# Fitting a minibinder to an alpha subunit C-terminal domain

A binder for this site must cover a hydrophobic helical surface while accommodating the lysines and arginine around its edge. The middle offers carbon for nonpolar side chains, whereas the charged rim needs water or polar partners. The target is an RNA polymerase alpha subunit C-terminal domain-containing protein from Allomuricauda, and the binder has 87 residues. All structures and binding changes here come from a computational model of the interface, not from measurement.

Target sequence: MKNGPKIDKDSFIRDCHLSVRTQNVLYNNSKAFGVRPIFPITNNDLKVSDIGKLSLRAIGDFRNCGKKTLLEIIALCTKAGVKFKQEKNSSPPTTDPGK

Starting binder: MSEFKKAFLKVYKKASKKDKKHLSTFFAYTTAILSDEQLDIIIEAYKNGMSAETFKDAMEIVADKTKSEAFNLGYKIFAVALFPKNQ

Here is the predicted structure of the unmutated complex.
Amino acid sequence: MKNGPKIDKDSFIRDCHLSVRTQNVLYNNSKAFGVRPIFPITNNDLKVSDIGKLSLRAIGDFRNCGKKTLLEIIALCTKAGVKFKQEKNSSPPTTDPGK
Amino acid sequence: MSEFKKAFLKVYKKASKKDKKHLSTFFAYTTAILSDEQLDIIIEAYKNGMSAETFKDAMEIVADKTKSEAFNLGYKIFAVALFPKNQ
């Protein structure tokens, strides 16, 4: 086995062993990740790195994105070394996030 | 022991008597609604560089938490220990 089952930022979502529900949530929102939706939707070349283009809050707002789906996505991005977009991280006021 | 419990105990052991009360309430609430596996996914992401903003979003979304004072008090103590701003 020359290439073990290694998931990284360049892995396609269809190859990441996600539940059908989680795959559908991601594919139905591929445009939000900057990936053109094409028919059939399973031909979409959505990658793990594309998920990091949105904040976790934005992904959590997707239709049908419940707790289990969100946790699958968090676990996938952690495994692949992909970080979610930070919407307020570069804010100049130096606000303490502990508020 | 789960990674969440390990992280919690480290914070709990160093906490004041008053903060221990709040931390215990946070722990009881969180473990009642999330499994050890679910909490460990969030802790593993933290260990791999999850920002304080993303951690807060994960805990709020996954815990379905909006107005519980008990969760908020203990969560703030726990989050401050995990994301010390002056580091």
């Amino acid at each position: 086995m020359k290439n073990g089952p290694k998931i990284d930022k360049d892995s396609f979502i269809r190859d990441c062993h996600l539940s059908v529900r989680t795959q559908n949530v991601l594919y139905n929102n591929s445009k939000a990740f900057g990936v053109r939706p094409i028919f059939p939707i399973t031909n979409n070349d959505l990658k793990v790195s594309d998920i990091g283009k949105l904040s976790l809050r934005a992904i959590g707002d997707f239709r049908n994105c419940g707790k289990k789906t969100l946790l699958e996505i968090i676990a996938l991005c952690t495994k692949a070394g992909v970080k979610f977009k930070q919407e307020k991280n570069s804010s100049p006021p130096t606000t303490d996030p502990g508020k | 022991m789960s990674e969440f419990k390990k992280a919690f105990l480290k914070v709990y052991k160093k906490a004041s008597k008053k903060d221990k009360k709040h931390l215990s309430t946070f722990f009881a609430y969180t473990t009642a609604i999330l499994s050890d596996e679910q909490l460990d996914i969030i802790i593993e992401a933290y260990k791999n560089g999850m920002s304080a903003e993303t951690f807060k979003d994960a805990m709020e979304i996954v815990a379905d938490k909006t107005k519980s004072e008990a969760f908020n008090l203990g969560y703030k103590i726990f989050a401050v220990a995990l994301f010390p701003k002056n580091q």

The target's helical surface includes Leu56, Leu70, Leu71, Ile74 and Ala75, bordered by Arg57, Lys67, Lys68 and Thr78. A target loop carrying Lys83, Phe84 and Gln86 lies alongside. The binder approaches mainly with helices 3 and 4. Every substitution below is in the binder, and each variant is built on and compared with the current lead, initially the starting design.

## Helices 3 and 4 and their neighboring loops

With Lys47Arg/Ala58Leu, computed binding goes down sharply. Position 47, in helix 3, has no lasting contact as either residue. In helix 4, Ala58 only grazes the target's Leu56 and Ile74, while the larger leucine rests against Leu71 and Ile74. The binder also shifts: its Ile61 reaches the target's Leu56, but its Ile41 leaves Ile74 and Ala75, and its Glu53 loses a hydrogen bond to the backbone of Glu87. These losses may outweigh the new packing in this combination.

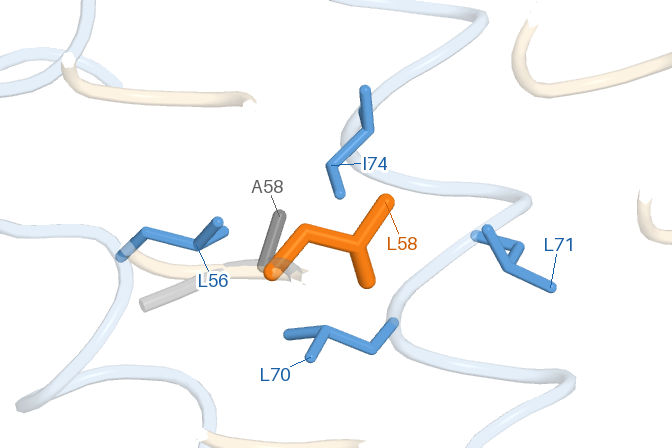
Ala58Leu beside the target's Leu56, Leu70, Leu71 and Ile74, with the old side chain in gray, the new one in orange and target residues in blue. In every panel, a dashed line is a polar contact in that particular model; the text follows the consensus of the predictions, so the two can differ.

Gly49Ala/Lys85Tyr has a strongly negative predicted effect. Both positions lie in binder loops, where Gly49 brushes the target's Lys83 and Lys85 has no regular partner. The model cannot place this variant reliably, so its new contacts are unknown. Glycine allows backbone turns that alanine resists, which could matter just after helix 3, but the tyrosine cannot be excluded.

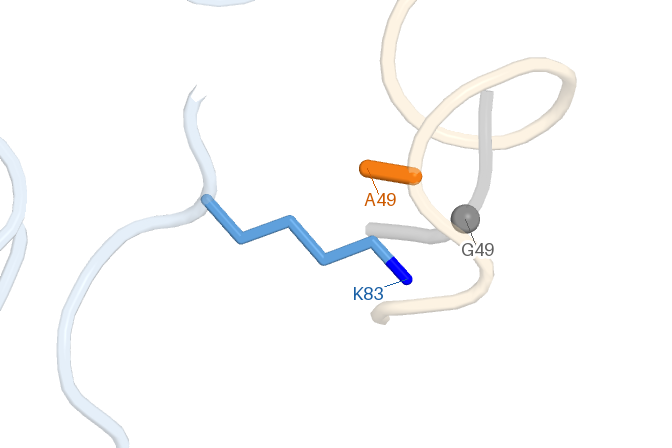
Gly49Ala, overlaid on the earlier pose, near the target's Lys83.

Computed binding falls steeply for Glu60Gln/Val62Gln, both in helix 4. In the lead, Glu60 forms a salt bridge with the target's Arg57, and Val62 lies against Lys67 and Leu71. No dependable binding geometry emerges for the variant. Glutamine removes the charge at one position and brings a polar amide to a nonpolar contact at the other, and either could be costly.

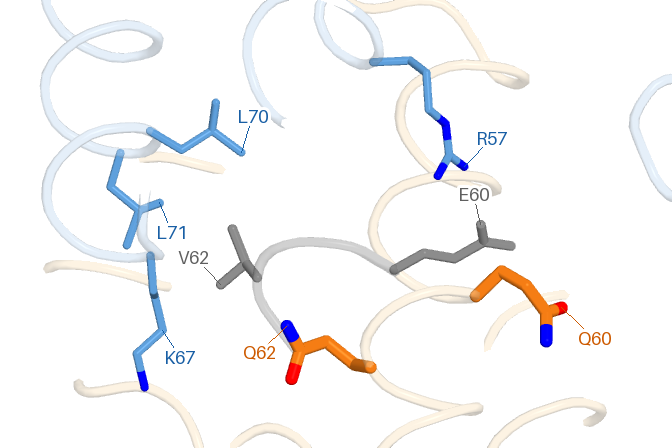
Glu60Gln/Val62Gln, overlaid on the earlier pose, with the target's Arg57, Lys67, Leu70 and Leu71.

For Leu34Met/Ile42Glu, the predicted effect is large and negative. Leu34, in the loop before helix 3, leans on the target's Lys67, and Ile42, within that helix, covers Leu71. The variant's placement is uncertain. Methionine remains hydrophobic, so glutamate is the likelier problem: a leucine offers nothing to replace the water that a carboxylate gives up.

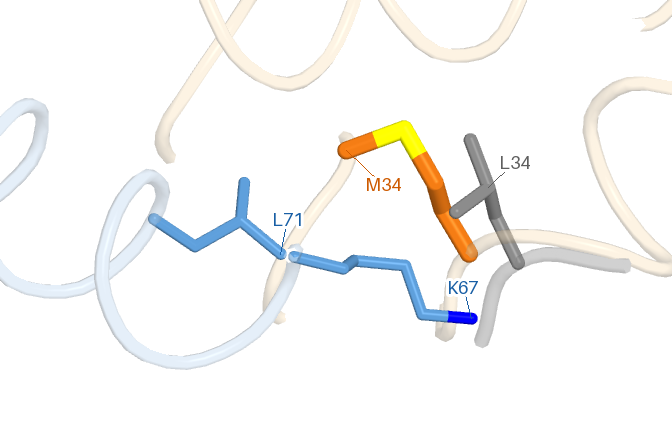
Leu34Met, overlaid on the earlier pose, near the target's Lys67 and Leu71.

Ile41Glu/Ala52Tyr/Lys85Gln sends computed binding far down. Ile41, in helix 3, spans the target's Leu71, Ile74 and Ala75, whereas Ala52 in helix 4 and Lys85 make no sustained contact. The model finds no convincing arrangement for the variant. Replacing a well-fitted hydrocarbon with a charge is a plausible cause, although the other substitutions may contribute.

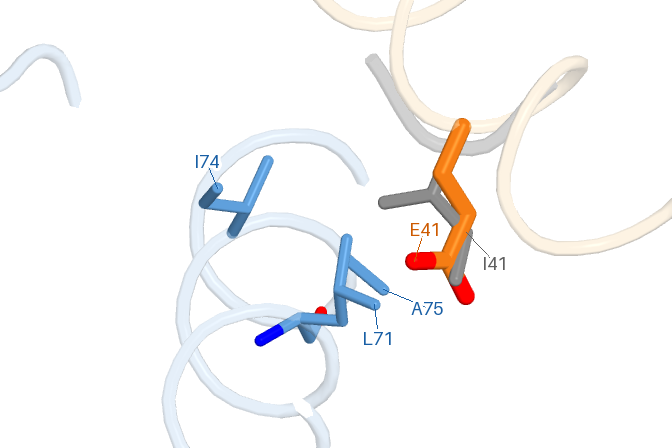
Ile41Glu, overlaid on the earlier pose, facing the target's Leu71, Ile74 and Ala75.

The predicted effect of Gln38Leu/Glu53Gln is negative. In helix 3, Leu38 keeps the glutamine's contact with the target's Leu71 and adds Lys68. In helix 4, Gln53 gives up the glutamate's contact with Gln86 and its hydrogen bond to the Glu87 backbone. The binder moves, and although its Ile33 and Ile61 gain packing, its Ile41 slips off Ile74 and Ala75 and its Asn48 leaves Thr78. Binder Glu37 also approaches the like-charged target Glu72. A local gain seems to come at the expense of the wider fit.

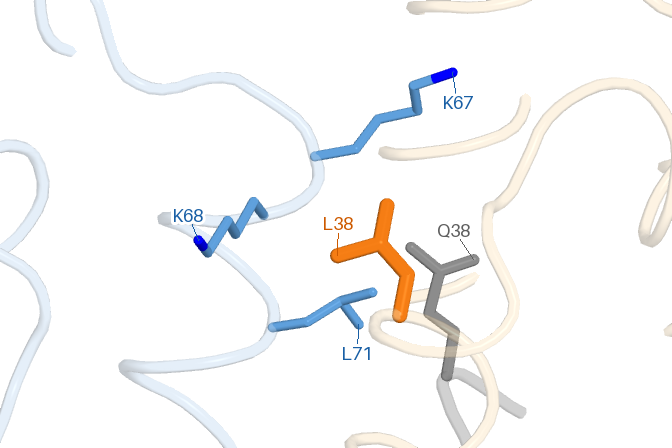
Gln38Leu with the target's Lys67, Lys68 and Leu71.

## Beyond helix 4

Lys65Arg/Ala70Lys raises computed binding, and this variant becomes the current lead. Position 65 is in the loop after helix 4, and position 70 is in helix 5. Neither touches the target consistently before or after, so the contacts do not explain the gain. Both substitutions are carried forward.

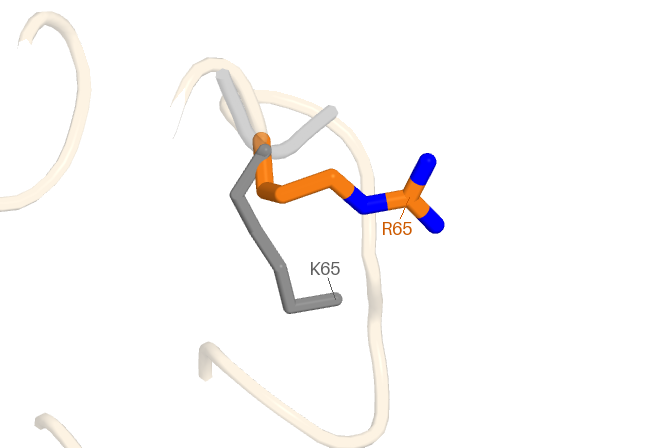
Lys65Arg, with no target residue close enough to be drawn.

## The helical face and the target's loop

Ile41Tyr/Val62Asn lowers computed binding greatly. The original side chains both meet the target's Leu71, with Ile41 also covering Ile74 and Ala75, and Val62 touching Lys67. The variant has no trustworthy modelled position. Tyrosine may be too bulky for the isoleucine's space, and asparagine is a polar replacement for valine. Both positions may prefer compact, branched hydrocarbons.

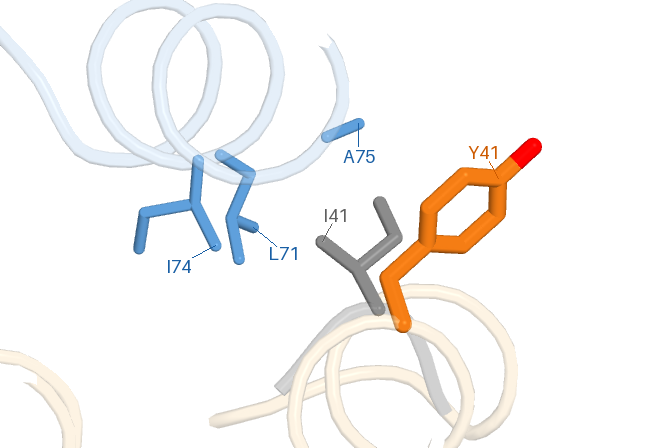
Ile41Tyr, overlaid on the earlier pose, against the target's Leu71, Ile74 and Ala75.

A large drop in computed binding follows Glu44Ser/Ala45Leu/Asp57Asn. In helix 3 of the lead, Glu44 and Ala45 skim the target's Thr78, and Ala45 also skims Ile74. Binder Asp57, in helix 4, lies against target Arg57 and forms a salt bridge with it. The model cannot settle on a complex for the variant. Asparagine cannot preserve the charge pair, and leucine may crowd a narrow gap, but these possibilities remain entangled.

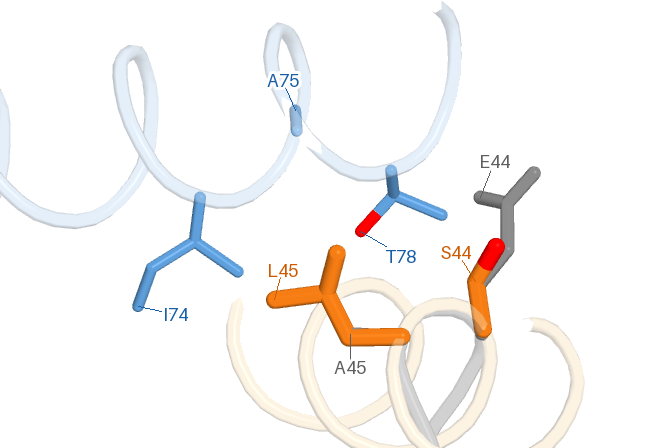
Glu44Ser/Ala45Leu, overlaid on the earlier pose, near the target's Ile74, Ala75 and Thr78.

Asn48Gln/Ser51Asn is also strongly negative in the prediction. Asn48, at the end of helix 3, rests on the target's Thr78, and Ser51, in the following loop, rests on Gln86. The variant's contacts cannot be read with confidence. Both replacements stay polar but grow larger, suggesting that this corner may be sensitive to size.

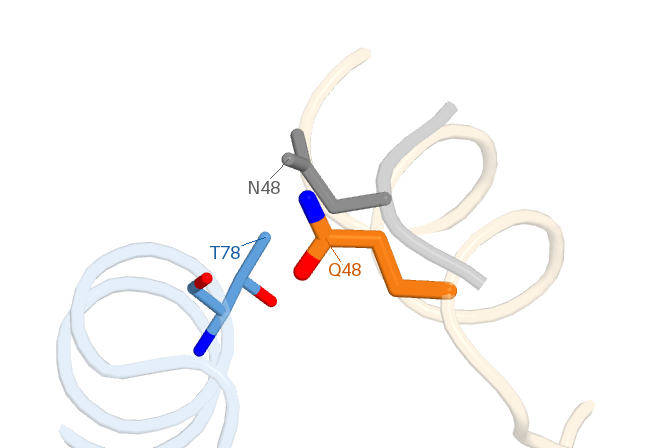
Asn48Gln beside the target's Thr78.

With Glu44Asp/Gly49Arg, computed binding drops a long way. The lead's Glu44 and Gly49 make only glancing contact with the target's Thr78 and Lys83, respectively, and the variant is not reliably positioned. Arginine could be repelled by Lys83. However, the variant with uncharged alanine here also fared poorly, so loss of glycine's flexibility or small size would fit both results. Neither variant tests that alone.

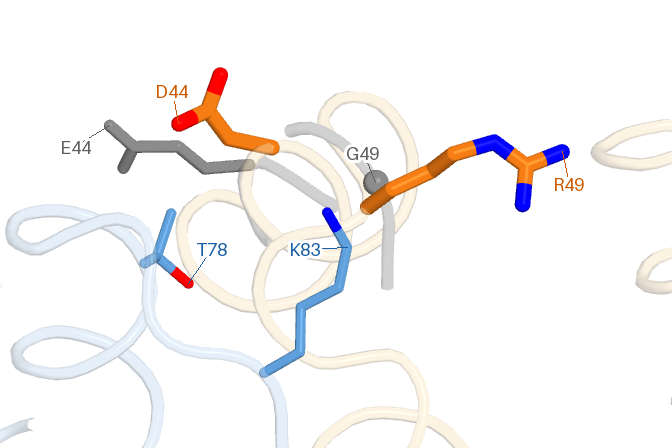
Glu44Asp/Gly49Arg, overlaid on the earlier pose, with the target's Thr78 and Lys83.

Glu53Lys/Ile61Lys, both in helix 4, has a heavily negative predicted effect. In the current lead, Glu53 touches the target's Gln86 and Glu87, bonding to the latter's backbone despite their like charges, while Ile61 sits against Leu70. Lysine at 53 might have relieved that repulsion, but no credible complex results. Losing the hydrogen bond or the isoleucine's nonpolar fit could be responsible.

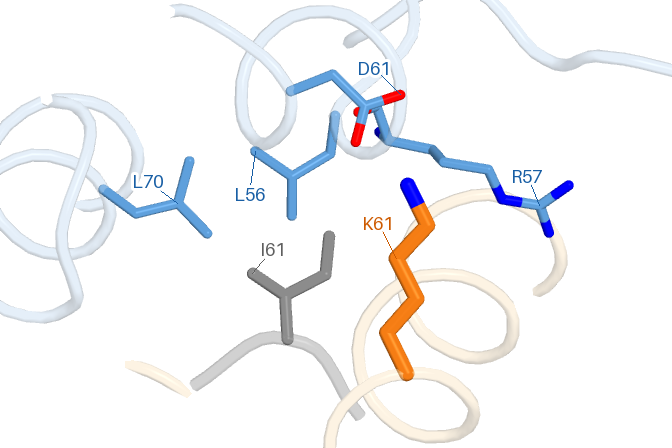
Ile61Lys, overlaid on the earlier pose, near the target's Leu56, Arg57, Asp61 and Leu70.

Computed binding goes up with Thr54Asp/Ala58Leu/Lys85Gly, and all three substitutions pass into the new lead. In helix 4, Thr54 touched the target's Leu56 and Phe84; Asp54 keeps Leu56 and forms a hydrogen bond with Gln86. Leu58 now nestles among Leu56, Leu70 and Ile74, where alanine made at most slight contact. Position 85 still has no regular partner.

Elsewhere, binder Asn48 gains a backbone hydrogen bond to the target's Lys83, and binder Met50 settles onto Ile74. Binder Ser51 and Glu53 lose their packing against Gln86, and the bond from Glu53 to Glu87 disappears. Fuller hydrophobic packing beside a new polar link could explain the gain, though no substitution can take sole credit. Ala58Leu also appeared in the first variant, where it sat differently, so its value appears to depend on context.

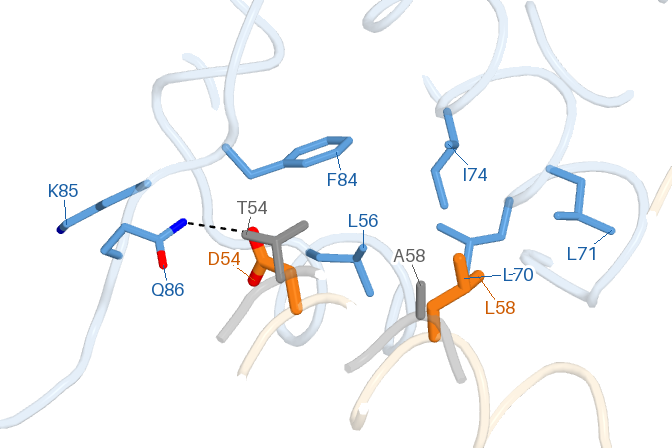
Thr54Asp/Ala58Leu among the target's Leu56, Leu70, Ile74, Phe84 and Gln86.

## Outer positions and the helical contacts

Ala32Ser/Lys47Arg leaves computed binding essentially unchanged, and the lead stays. These positions, in helices 2 and 3, have no persistent target contacts in either form, which fits their tolerance of modest changes.

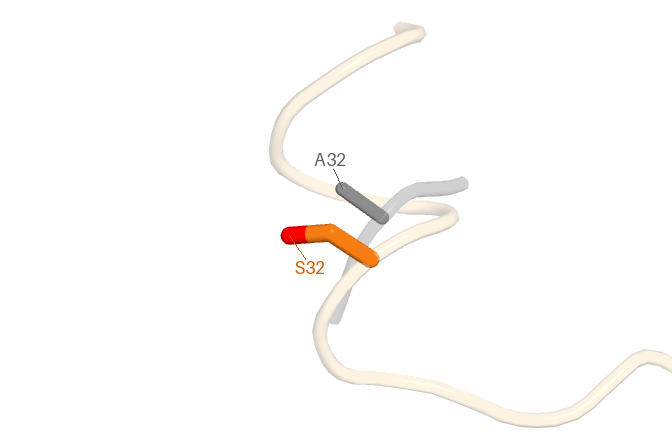
Ala32Ser, with no target residue within drawing range.

For Asp57Ala/Val62Ala, the predicted effect is negative. Binder Ala57 still touches target Arg57 but cannot form the salt bridge. Ala62 loses the valine's contact with the target's Leu71 and only just reaches Lys67. The binder's Asn48 also loses its backbone bond to Lys83. Shortening these side chains removes both charge pairing and hydrophobic cover, and their shares of the loss cannot be separated.

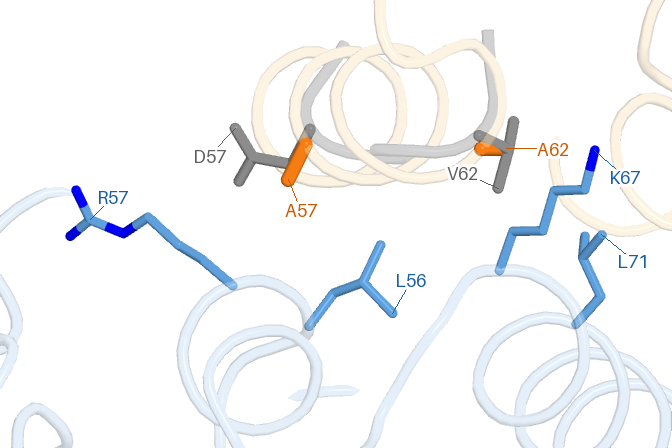
Asp57Ala/Val62Ala with the target's Leu56, Arg57, Lys67 and Leu71.

Ile41Pro/Met50Tyr/Ile61Leu takes computed binding down severely. In the lead, Ile41 covers the target's Leu71, Ile74 and Ala75, the loop residue Met50 meets Ile74, and Ile61 meets Leu70. The model gives no reliable orientation for the variant. Proline lacks the backbone NH needed for helical hydrogen bonding and may distort helix 3, while the other replacements reshape nonpolar contacts.

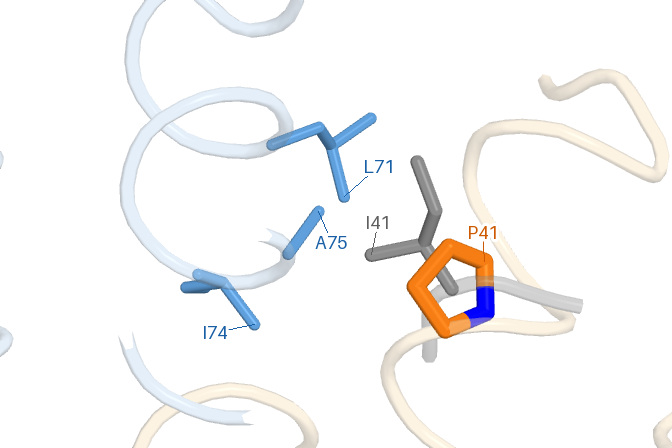
Ile41Pro, overlaid on the earlier pose, opposite the target's Leu71, Ile74 and Ala75.

The predicted effect of Ala7Gln/Lys47Arg is neutral, so neither substitution is kept. Position 7, in helix 1, and position 47 stay clear of lasting contact. The backbone bond from binder Asn48 to target Lys83 disappears, suggesting that this bond is not essential.

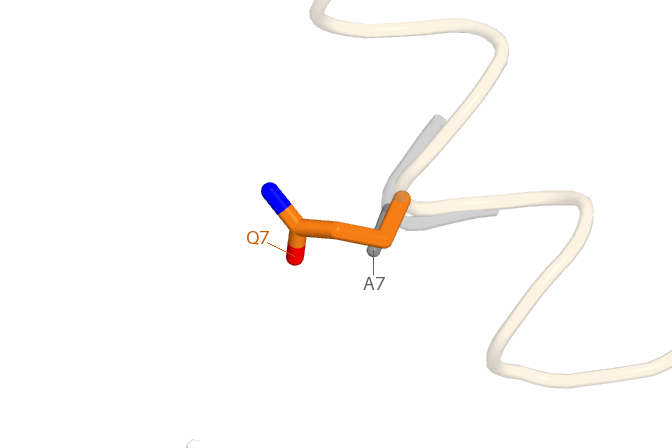
Ala7Gln, with no target residue near enough to show.

Computed binding goes down with Ala7Gln/Tyr29Lys. Neither position engages the target directly, before or after, but binder Ile33 loses its backbone hydrogen bond to the target's Lys67. Since Ala7Gln was tolerated in the previous variant, suspicion falls on Tyr29Lys. The tyrosine may support helix 2, which carries Ile33.

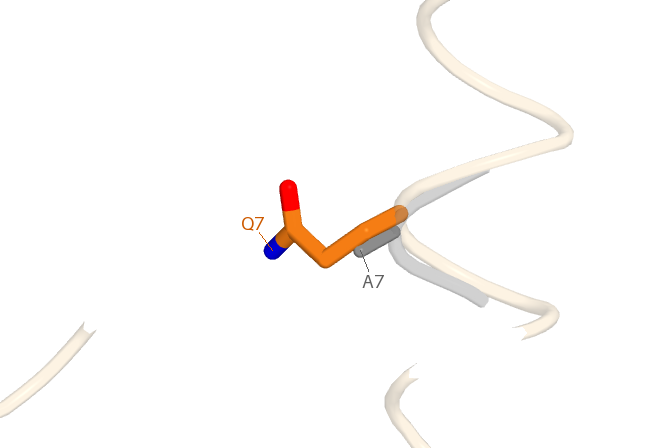
Ala7Gln, shown without target residues because none lies close enough.

Ile33Phe/Glu53Gln/Ile61Lys has a negative predicted effect. Phe33 only brushes the target's Lys67, where isoleucine made a backbone hydrogen bond. Gln53 trades a faint contact with Gln86 for packing and a hydrogen bond with Ser90. Lys61 keeps Leu70, adds Gly60, Gly66 and Lys67, and bonds to the backbones of Gly60 and Cys65.

Meanwhile, binder Leu58 moves off the target's Leu56 and Leu70 and onto Leu71, and binder Val62 leaves Lys67. Lysine can evidently be accommodated at 61 in the model, but the new polar contacts apparently fail to repay the disturbed packing.

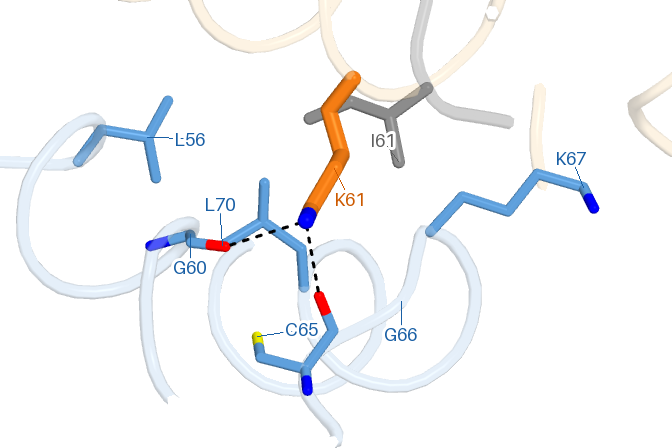
Ile61Lys with the target's Leu56, Gly60, Cys65, Gly66, Lys67 and Leu70.

## The whole interface

The best design overall carries Thr54Asp/Ala58Leu/Lys65Arg/Ala70Lys/Lys85Gly. Its computed binding is above that of the starting design, and its interface is predicted with confidence.

Final binder: MSEFKKAFLKVYKKASKKDKKHLSTFFAYTTAILSDEQLDIIIEAYKNGMSAEDFKDLMEIVADRTKSEKFNLGYKIFAVALFPGNQ

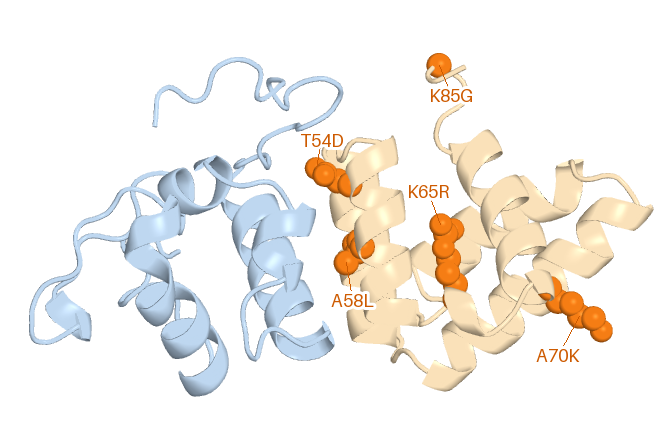
The final complex, with the target in pale blue, the binder in pale orange and side chains that differ from the start as orange spheres.

The predictions favor an aliphatic center. Binder Ile41 covers the target's Leu71, Ile74 and Ala75, with Ile42 and Val62 also meeting Leu71. Binder Met50 lies against Ile74 and Ile61 against Leu70. Leucine at 58 is favored in the combination that seats it among Leu56, Leu70 and Ile74.

At the rim, they favor an acidic side chain at binder position 57 opposite target Arg57, and small polar residues, Ser51 and Asp54, bonding to the target's Gln86. Binder Asn48 rests on Thr78, while Ile33 and Leu34 hold the target's Lys67 through a backbone hydrogen bond and packing, respectively.

The predictions argue against charged or polar residues at binder positions 41, 42, 61 and 62, against tyrosine or proline at 41, and against replacing Gly49 or Tyr29. These preferences are inferred from substitutions made in groups. Above all, they favor additions that leave helices 3 and 4 seated on the target's hydrophobic surface.